Reshaping an antibody against a bacterial DUF2249 protein

The target was a bacterial protein containing a DUF2249 domain, and the sequence used may be just one domain of it. Its site combined helices and loops, with nonpolar patches bordered by charged side chains.

Target sequence: MALRWVESMNEIQLDNRGLHPPEPMIRILEALDNMNGPGKLTAIMERQPRFLFPELETRGLRYTCEPNGEGYLLTVERDA

Starting antibody Fv: VH: EVQLVQSGAEVKKPGASVKVSCKASGYSITIGFIHWVRQAPGQGLEWMGRIDPRSGEANYAQKFQGRVTMTRDTSISTAYMELSRLRSDDTAVYYCARFQMGYWGQGTLVTVSS VL: QSVLTQPPSVSEAPRQRVTISCSGSSSKFADLDVHWYQQLPGKAPKLLIYYDDERPAGVSDRFSGSKSGTSASLAISGLQSEDEADYYCAASDSSFKNLVFGGGTKLTVL

A model of the two together, with the target as the first chain:
């Protein structure tokens, strides 16, 4: 049996505060590109990354971007 | 480190097509959109469209709908823009750009002359 | 919003400050992010300002951006001859899927 019972889905947490554009976008997209199978990425952002949203939509990913303190929490999910 | 290297200048006749290439390095071509922008001599920048290299899905500016095709070959990290039914007013420098257009290719001059 | 209006040219003396405006014709302009690009003669454009007011790494703090209502501005302080260039604003259209450039502004440092 090749199936791994680690059973954990991919979970990636990024802190994009203090970074200069376009580095926050690059980090998010690179992490998503390397994600194998279902999982979740969360990123602490200083602002809504509006230019990222079309890139997520064309990938068929679900996302939310909600206020969190003085910034935002971006959550991106890939379903099974 | 991020680089976009475009194909060389081309001279075309009206009615022909041109296909400009853009080779990406530094990051996998699949991690973000590639945009295409042109600039006629003495004129401003004009957005033509973009492609998602992961899926191949493209979105074109209305002006170019029906004449432009954006594609990619991920195996050689290269995006393409093809413009058909060329006219003299398609003479321009064509650029590819990446990551919210923070990184640009060097430009490809396409001259359309009879 | 499919048109961004910039003055065709601006000029100012060395070491002074200049502003370049970018106006949208739609009330939705306030909801859009504006980017600014510098194009030196014979060169590809270079990003100066993301998201109205953020500078990429390596861009001098002499460049600043702002946006209010239907207008955005690029300010350049401490003008140098090397700042002579064309400057373009860009924003998404009202669908948030397409980009539109302003017509560009030629800056002359007298």
């Amino acid at each position: 049996m090749a199936l791994r019972w680690v059973e954990s889905m991919n979970e990636i947490q990024l802190d994009n505060r203090g970074l200069h554009p376009p580095e926050p976008m690059i980090r998010i997209l690179e992490a998503l590109d390397n994600m194998n199978g279902p999982g979740k990425l969360t990123a602490i952002m200083e602002r809504q990354p509006r230019f990222l949203f079309p890139e997520l939509e064309t990938r068929g990913l679900r996302y939310t971007c909600e206020p969190n303190g003085e910034g935002y929490l971006l959550t991106v999910e890939r379903d099974a | 480190e991020v680089q976009l290297v475009q194909s060389g200048a081309e001279v075309k006749k009206p009615g022909a097509s041109v296909k400009v290439s853009c080779k990406a390095s530094g990051y996998s071509i699949t991690i973000g959109f590639i945009h295409w922008v042109r600039q006629a001599p003495g004129q401003g920048l004009e957005w033509m469209g973009r492609i998602d290299p992961r899926s191949g899905e493209a979105n074109y500016a209305q002006k170019f709908q029906g004449r432009v095709t954006m594609t990619r070959d991920t195996s050689i990290s290269t995006a393409y823009m093809e413009l058909s039914r060329l006219r003299s007013d398609d003479t321009a420098v064509y650029y590819c750009a990446r990551f919210q257009m923070g990184y640009w290719g060097q430009g490809t001059l396409v001259t359309v002359s009879s | 919003q499919s048109v961004l209006t910039q003055p065709p040219s601006v000029s100012e003396a060395p070491r002074q400050r200049v502003t370049i405006s970018c106006s949208g014709s739609s009330s939705k302009f306030a909801d859009l992010d504006v980017h600014w690009y510098q194009q030196l003669p014979g060169k590809a454009p270079k990003l100066l300002i993301y998201y109205d007011d953020e500078r990429p790494a390596g861009v001098s703090d002499r460049f600043s951006g702002s946006k209010s209502g239907t207008s955005a501005s690029l300010a350049i302080s401490g003008l140098q001859s090397e700042d002579e260039a064309d400057y373009y604003c860009a924003a998404s259209d009202s669908s948030f899927k397409n980009l539109v450039f302003g017509g560009g502004t030629k800056l002359t440092v007298l």

Numbering runs sequentially along each chain. Antibody residues are marked VH or VL, and unmarked residues belong to the target, whose site lay within Leu19 to Asp33 and Glu46 to Arg59. All structures and binding effects described here were computed, not measured in a laboratory. Each round was compared with the incumbent, the best design so far, and replacements were carried forward only when a variant took its place.

Round 1 combined VH p.Gln100Val and VL p.Tyr51His. The glutamine had rested against Met25 and Phe51, while the tyrosine touched Arg47 and shared a backbone hydrogen bond with it. Computed binding fell sharply. The variant could not be placed reliably on the target; both new side chains were smaller and may have fallen short of their partners.

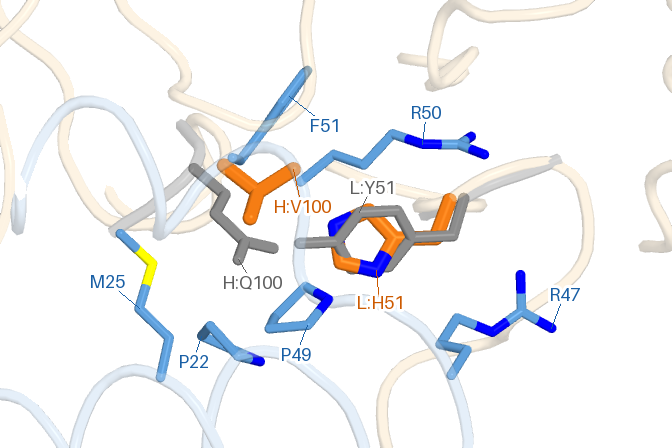
VH p.Gln100Val and VL p.Tyr51His overlaid on the incumbent's pose near Met25, Arg47 and Phe51, with old side chains gray, new ones orange and target residues blue. The close-ups each come from a single predicted structure, whose polar contacts are dashed; a bond that most other predictions lack is treated as absent in the text.

Round 2 paired VH p.Thr30Pro with VH p.Arg54Lys. The threonine had hydrogen-bonded to Asp33 and, through backbone, to Arg59; the arginine formed a salt bridge with Asp33 despite nearby Arg59 and Arg78. The pair was predicted to be strongly deleterious. Its placement was uncertain. Proline constrains the backbone and lysine has less hydrogen-bonding capacity than arginine, so either could have been responsible.

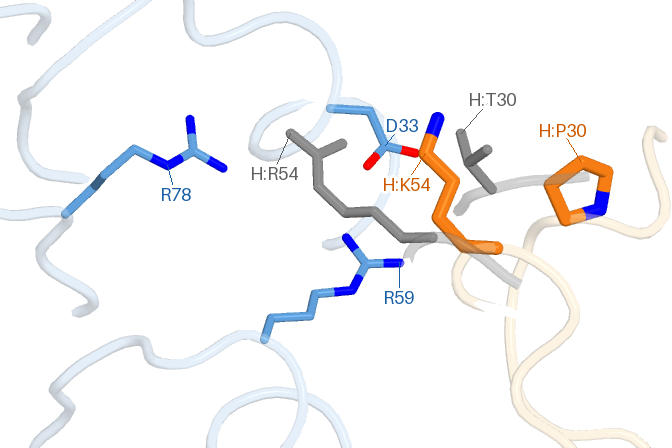
VH p.Thr30Pro and VH p.Arg54Lys with Asp33, Arg59 and Arg78.

In round 3, VH p.Phe99Gly removed a CDR-H3 ring lying against Pro22 and Ile26, and VL p.Tyr50Trp enlarged a framework ring beside Pro21 and Pro22. The predicted effect was very negative. No dependable complex emerged, perhaps because glycine left a cavity or tryptophan crowded the prolines.

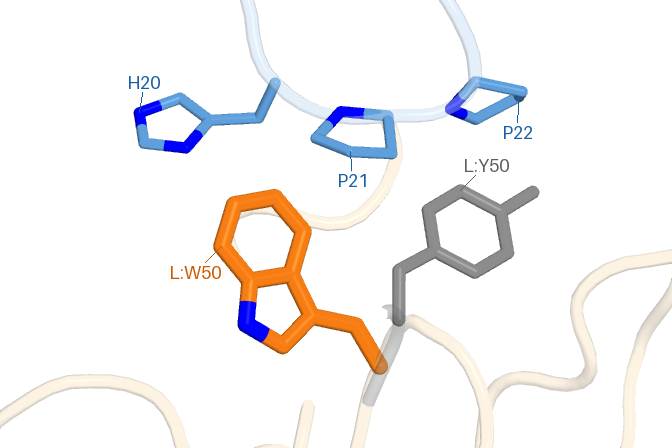
VL p.Tyr50Trp with His20, Pro21 and Pro22.

Round 4 tested VH p.Phe99Leu alone, at the same contact with Pro22 and Ile26. Computed binding dropped steeply, and the binding mode became unclear. Leucine is also hydrophobic, so the flat shape of phenylalanine probably mattered.

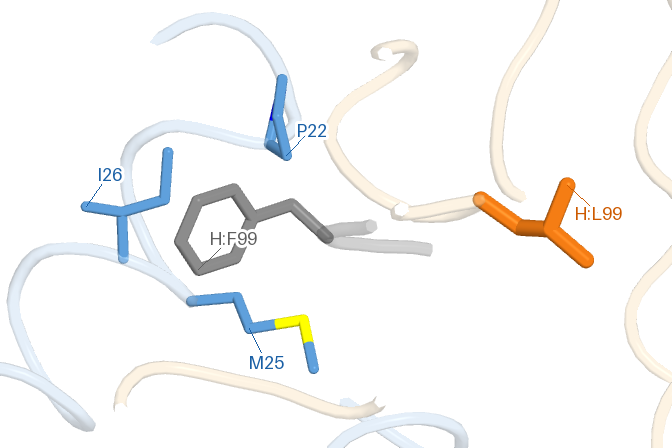
VH p.Phe99Leu overlaid on the incumbent's pose near Pro22, Met25 and Ile26.

Round 5 added a hydroxyl to that ring with VH p.Phe99Tyr. This too was predicted to be strongly deleterious, with no trustworthy placement. Together with the leucine result, it suggested a snug nonpolar site with little room for a polar tip.

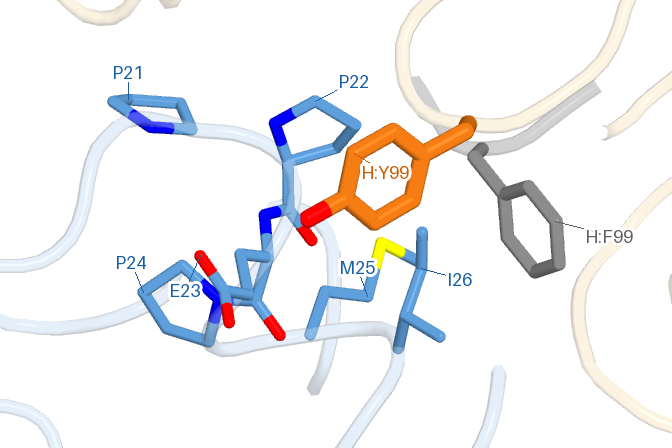
VH p.Phe99Tyr overlaid on the incumbent's pose near Pro22, Met25 and Ile26.

Round 6 brought VH p.Phe33Met and VH p.Tyr103His. The phenylalanine had covered Pro54, Glu55 and Thr58, with a backbone hydrogen bond to Glu55, and the tyrosine lay against Pro22. Computed binding went far down, leaving the geometry unresolved. Aromatic rings stack well on proline, and either replacement may have weakened such a contact.

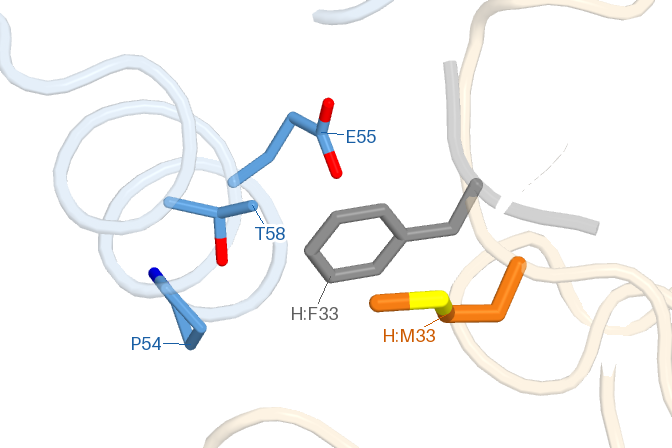
VH p.Phe33Met with Pro54, Glu55 and Thr58.

Round 7 joined VH p.Thr30Leu, at the hydrogen bonds to Asp33 and Arg59, with VH p.Phe99Tyr, beside Pro22 and Ile26. The predicted effect was strongly negative and the complex poorly defined. Since the tyrosine alone had done similar damage, little could be learned about the leucine.

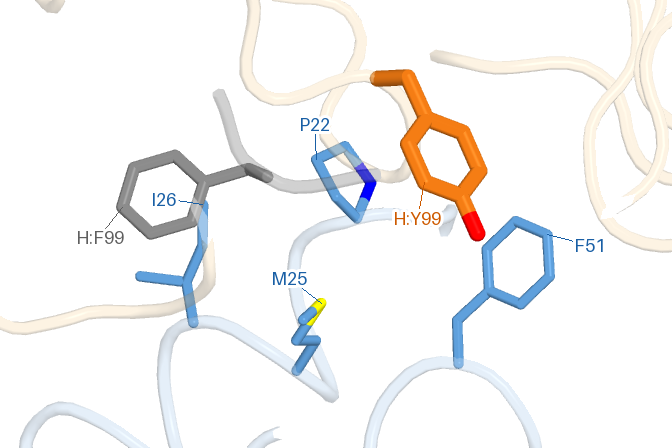
VH p.Phe99Tyr overlaid on the incumbent's pose near Pro22, Ile26 and Phe51.

Round 8 introduced VH p.Gly32Tyr, where glycine grazed Leu29, Glu55 and Arg59, and VL p.Asp53Gln, where aspartate formed a salt bridge with Arg47. Computed binding declined greatly. The variant found no convincing position; the ring may have lacked room, and neutral glutamine could not preserve the charge pairing.

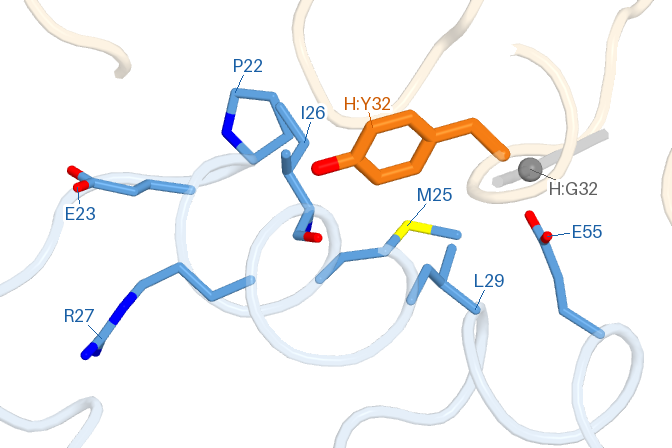
VH p.Gly32Tyr overlaid on the incumbent's pose near Ile26, Leu29 and Glu55.

Round 9 combined VH p.Phe99Met, at the Pro22 and Ile26 contact, with VL p.Asp31Lys, whose aspartate shared a backbone hydrogen bond with Arg50. The pair was predicted to be deleterious, though less so than the earlier variants. Its contacts were uncertain, but losing the ring or putting a positive charge beside Arg50 could each have contributed.

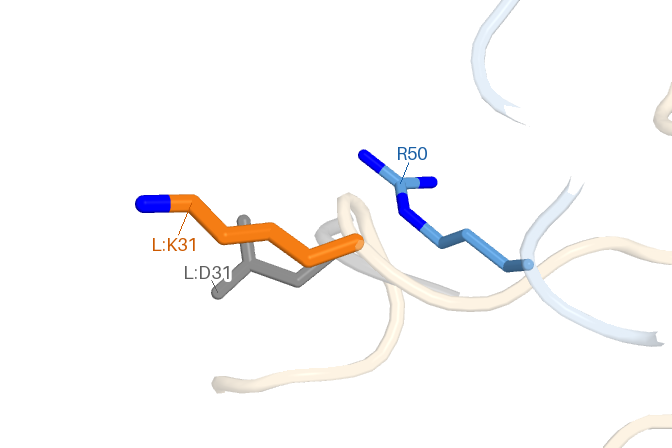
VL p.Asp31Lys overlaid on the incumbent's pose near Arg50.

Round 10 made VH p.Ser55Asp, at a CDR-H2 serine with no persistent target contact. Computed binding went down and the placement became unreliable. The contacts did not explain why.

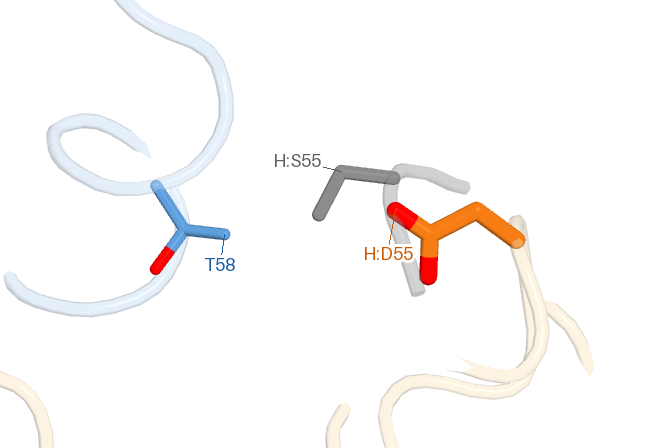
VH p.Ser55Asp with Thr58.

Round 11 made VL p.Ala57Gln, where alanine touched His20. The predicted effect was negative. No clear arrangement emerged, although the longer polar side chain may have fitted poorly against this target loop.

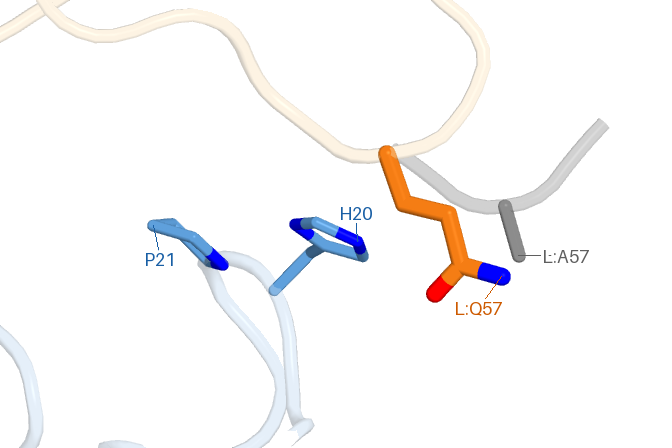
VL p.Ala57Gln with His20 and Pro21.

Round 12 tested VH p.Ile31Leu in CDR-H1. Isoleucine had touched Leu29, Glu30 and Asp33 and shared a backbone hydrogen bond with Arg59. The replacement was predicted to be beneficial, and the variant became the incumbent. Leucine kept these contacts except the one with Asp33. Elsewhere, VH Thr30 lost its bond to Asp33 and VL Ala57 its contact with His20. These losses did not explain the gain; moving the side-chain branch outward may have eased the fit against the helix.

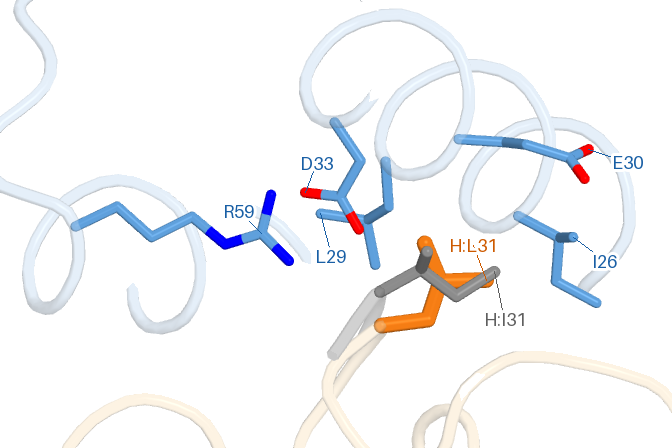
VH p.Ile31Leu with Leu29, Glu30, Asp33 and Arg59.

Round 13 paired VH p.Phe99Arg, beside Pro22 and Ile26, with VL p.Phe96Asp, whose ring had brushed Arg50 and Pro54. Computed binding plunged, and no credible complex was obtained. Both replacements swapped a nonpolar ring for a charge, which would probably be costly to bury.

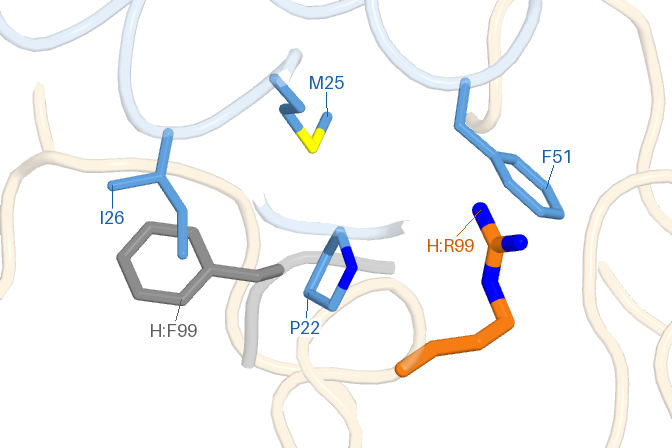
VH p.Phe99Arg overlaid on the incumbent's pose near Pro22, Met25 and Ile26.

Round 14 combined VH p.Leu31Pro, where leucine met Leu29, Glu30 and Arg59, with VH p.Phe99Leu, at the Pro22 and Ile26 contact. The combination was predicted to be highly deleterious, with an uncertain placement. Proline may have distorted CDR-H1, but round 4 suggested that the other replacement was enough.

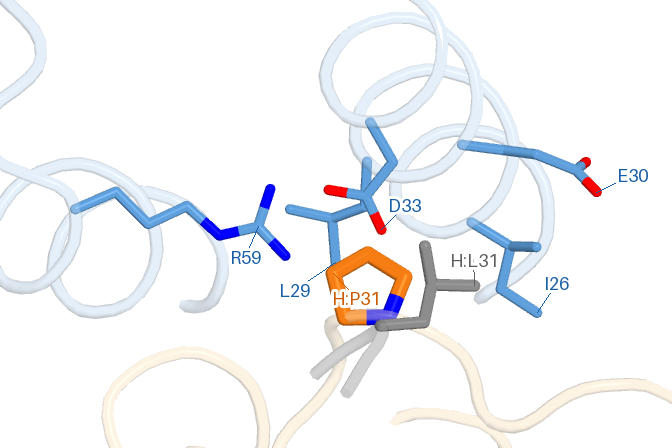
VH p.Leu31Pro overlaid on the incumbent's pose near Leu29, Glu30 and Arg59.

Round 15 brought VH p.Tyr103Trp and VL p.Tyr51Asp. The VH tyrosine had touched Pro22; the VL tyrosine lay along Arg47 and Pro49, with a backbone hydrogen bond to Arg47. The predicted effect was strongly negative and the geometry unresolved. Tryptophan may have been too bulky, or aspartate, despite complementing arginine's charge, too small to replace the ring.

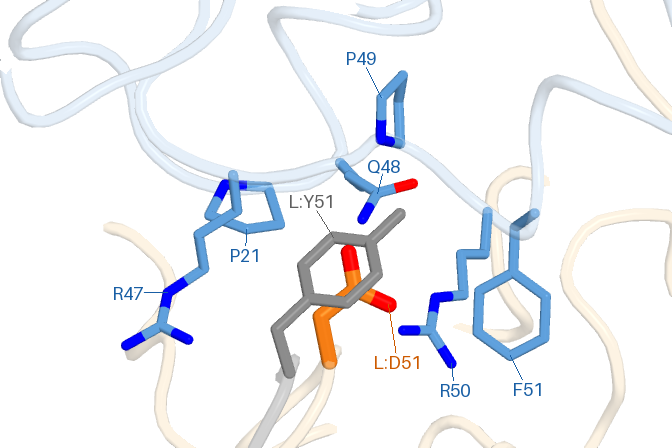
VL p.Tyr51Asp overlaid on the incumbent's pose near Arg47, Pro49 and Arg50.

Round 16 introduced VH p.Gly102Tyr, at a CDR-H3 glycine without lasting target contact, and VL p.Ser92Thr, at a CDR-L3 serine that grazed Phe51. Computed binding went up greatly, making this variant the incumbent. The tyrosine lay against Pro21 and Pro22, and the threonine met Phe51 more fully. VH Phe99 also reached Met25 and VL Tyr50 gained a hydrogen bond to His20, while VL Glu54 lost touch with Pro21. Both replacements plausibly filled spare space beside nonpolar surfaces, but neither was tested alone.

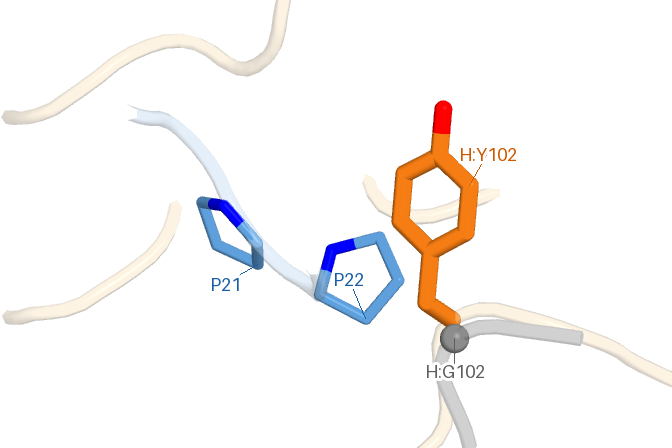
VH p.Gly102Tyr with Pro21 and Pro22.

Round 17 paired VH p.Leu31His with VL p.Tyr50Met. The leucine now touched Ile26, Leu29 and Glu30 and retained its backbone bond with Arg59; the tyrosine touched Pro21 and hydrogen-bonded to His20. Computed binding fell heavily, and the antibody shifted on the target. Histidine kept Leu29 and Glu30 and bonded to Asp33 but lost Ile26 and Arg59, while methionine met Phe51 instead of the proline loop. VH Gly32 gained a backbone bond with Glu55, VL Leu47 reached Phe51 and VL Tyr51 reached Arg50. However, VH Asp52 lost Thr58, VL Asp31 lost Arg50 and VL His35 lost Phe51. The new contacts apparently could not compensate for the disrupted fit.

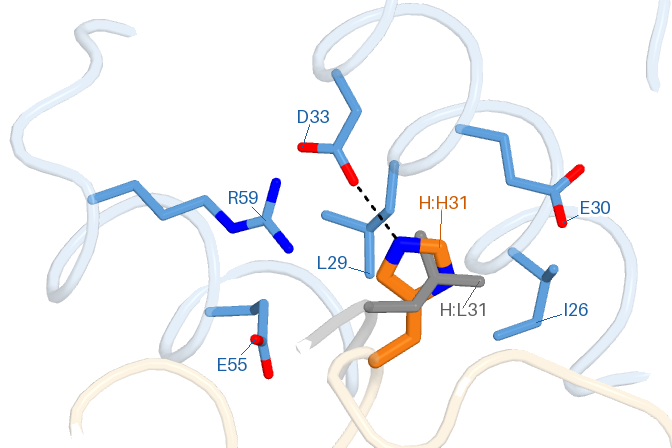
VH p.Leu31His with Ile26, Leu29, Glu30, Asp33 and Arg59.

Round 18 tested VH p.Gly32Trp, where glycine lightly touched Leu29 and Glu55. It was predicted to be strongly deleterious, and the variant could not be positioned with confidence. As with tyrosine here, a large ring probably had too little room.

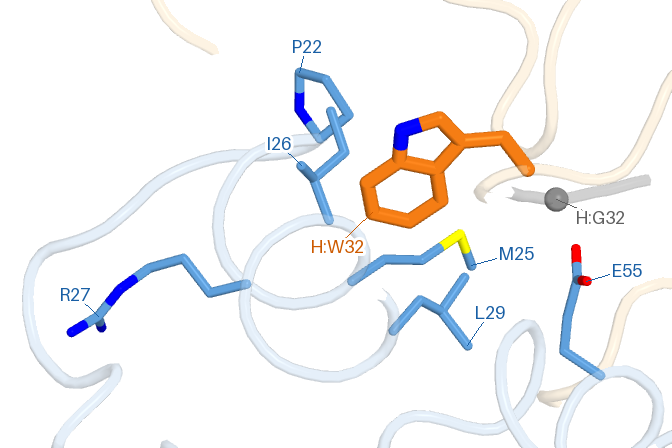
VH p.Gly32Trp overlaid on the incumbent's pose near Ile26, Leu29 and Glu55.

The best design overall came from round 16 and carried VH p.Ile31Leu, VH p.Gly102Tyr and VL p.Ser92Thr. Its predicted binding was far better than that of the starting antibody, and its interface was modelled with confidence.

Final antibody Fv: VH: EVQLVQSGAEVKKPGASVKVSCKASGYSITLGFIHWVRQAPGQGLEWMGRIDPRSGEANYAQKFQGRVTMTRDTSISTAYMELSRLRSDDTAVYYCARFQMYYWGQGTLVTVSS VL: QSVLTQPPSVSEAPRQRVTISCSGSSSKFADLDVHWYQQLPGKAPKLLIYYDDERPAGVSDRFSGSKSGTSASLAISGLQSEDEADYYCAATDSSFKNLVFGGGTKLTVL

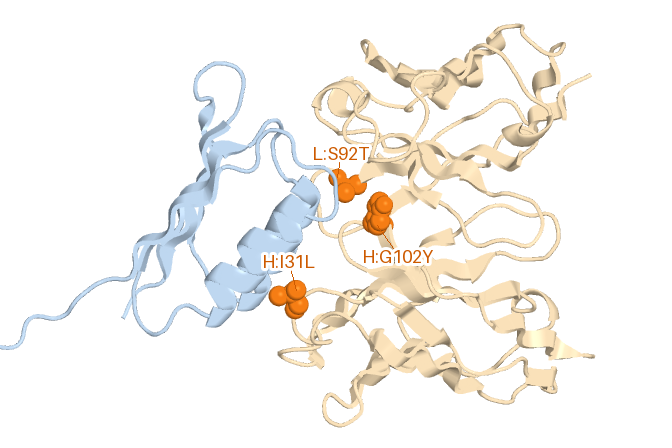
The final complex, with the target pale blue, the antibody pale orange and side chains that differ from the start as orange spheres.

For this target, the predictions favored aromatic cover over Pro21, Pro22, Met25 and Ile26, supplied by VH Phe99, VH Tyr102, VH Tyr103 and VL Tyr50. VH Phe99 appeared especially particular, since even leucine or tyrosine alone sharply lowered computed binding. The predictions also favored leucine at VH 31 against the Ile26 to Glu30 helix and, as part of a pair, threonine at VL 92 against Phe51. The best model retained further rings, with VH Phe33 and VL Phe96 by Pro54 and VL Tyr51 along Arg47 and Pro49.

Around these surfaces it kept complementary charges: VL Asp33 for Arg50, VL Asp53 and VL Glu54 for Arg47, and VH Arg54 for Asp33, although none was tested in isolation. The predictions argued against bulk at VH 32, glutamine at VL 57, aspartate at VH 55 and, from paired replacements only, proline in CDR-H1 or charges in place of contact rings. They favored preserving the existing rings and charge pairs while adding contact where there was room beside the nonpolar patches.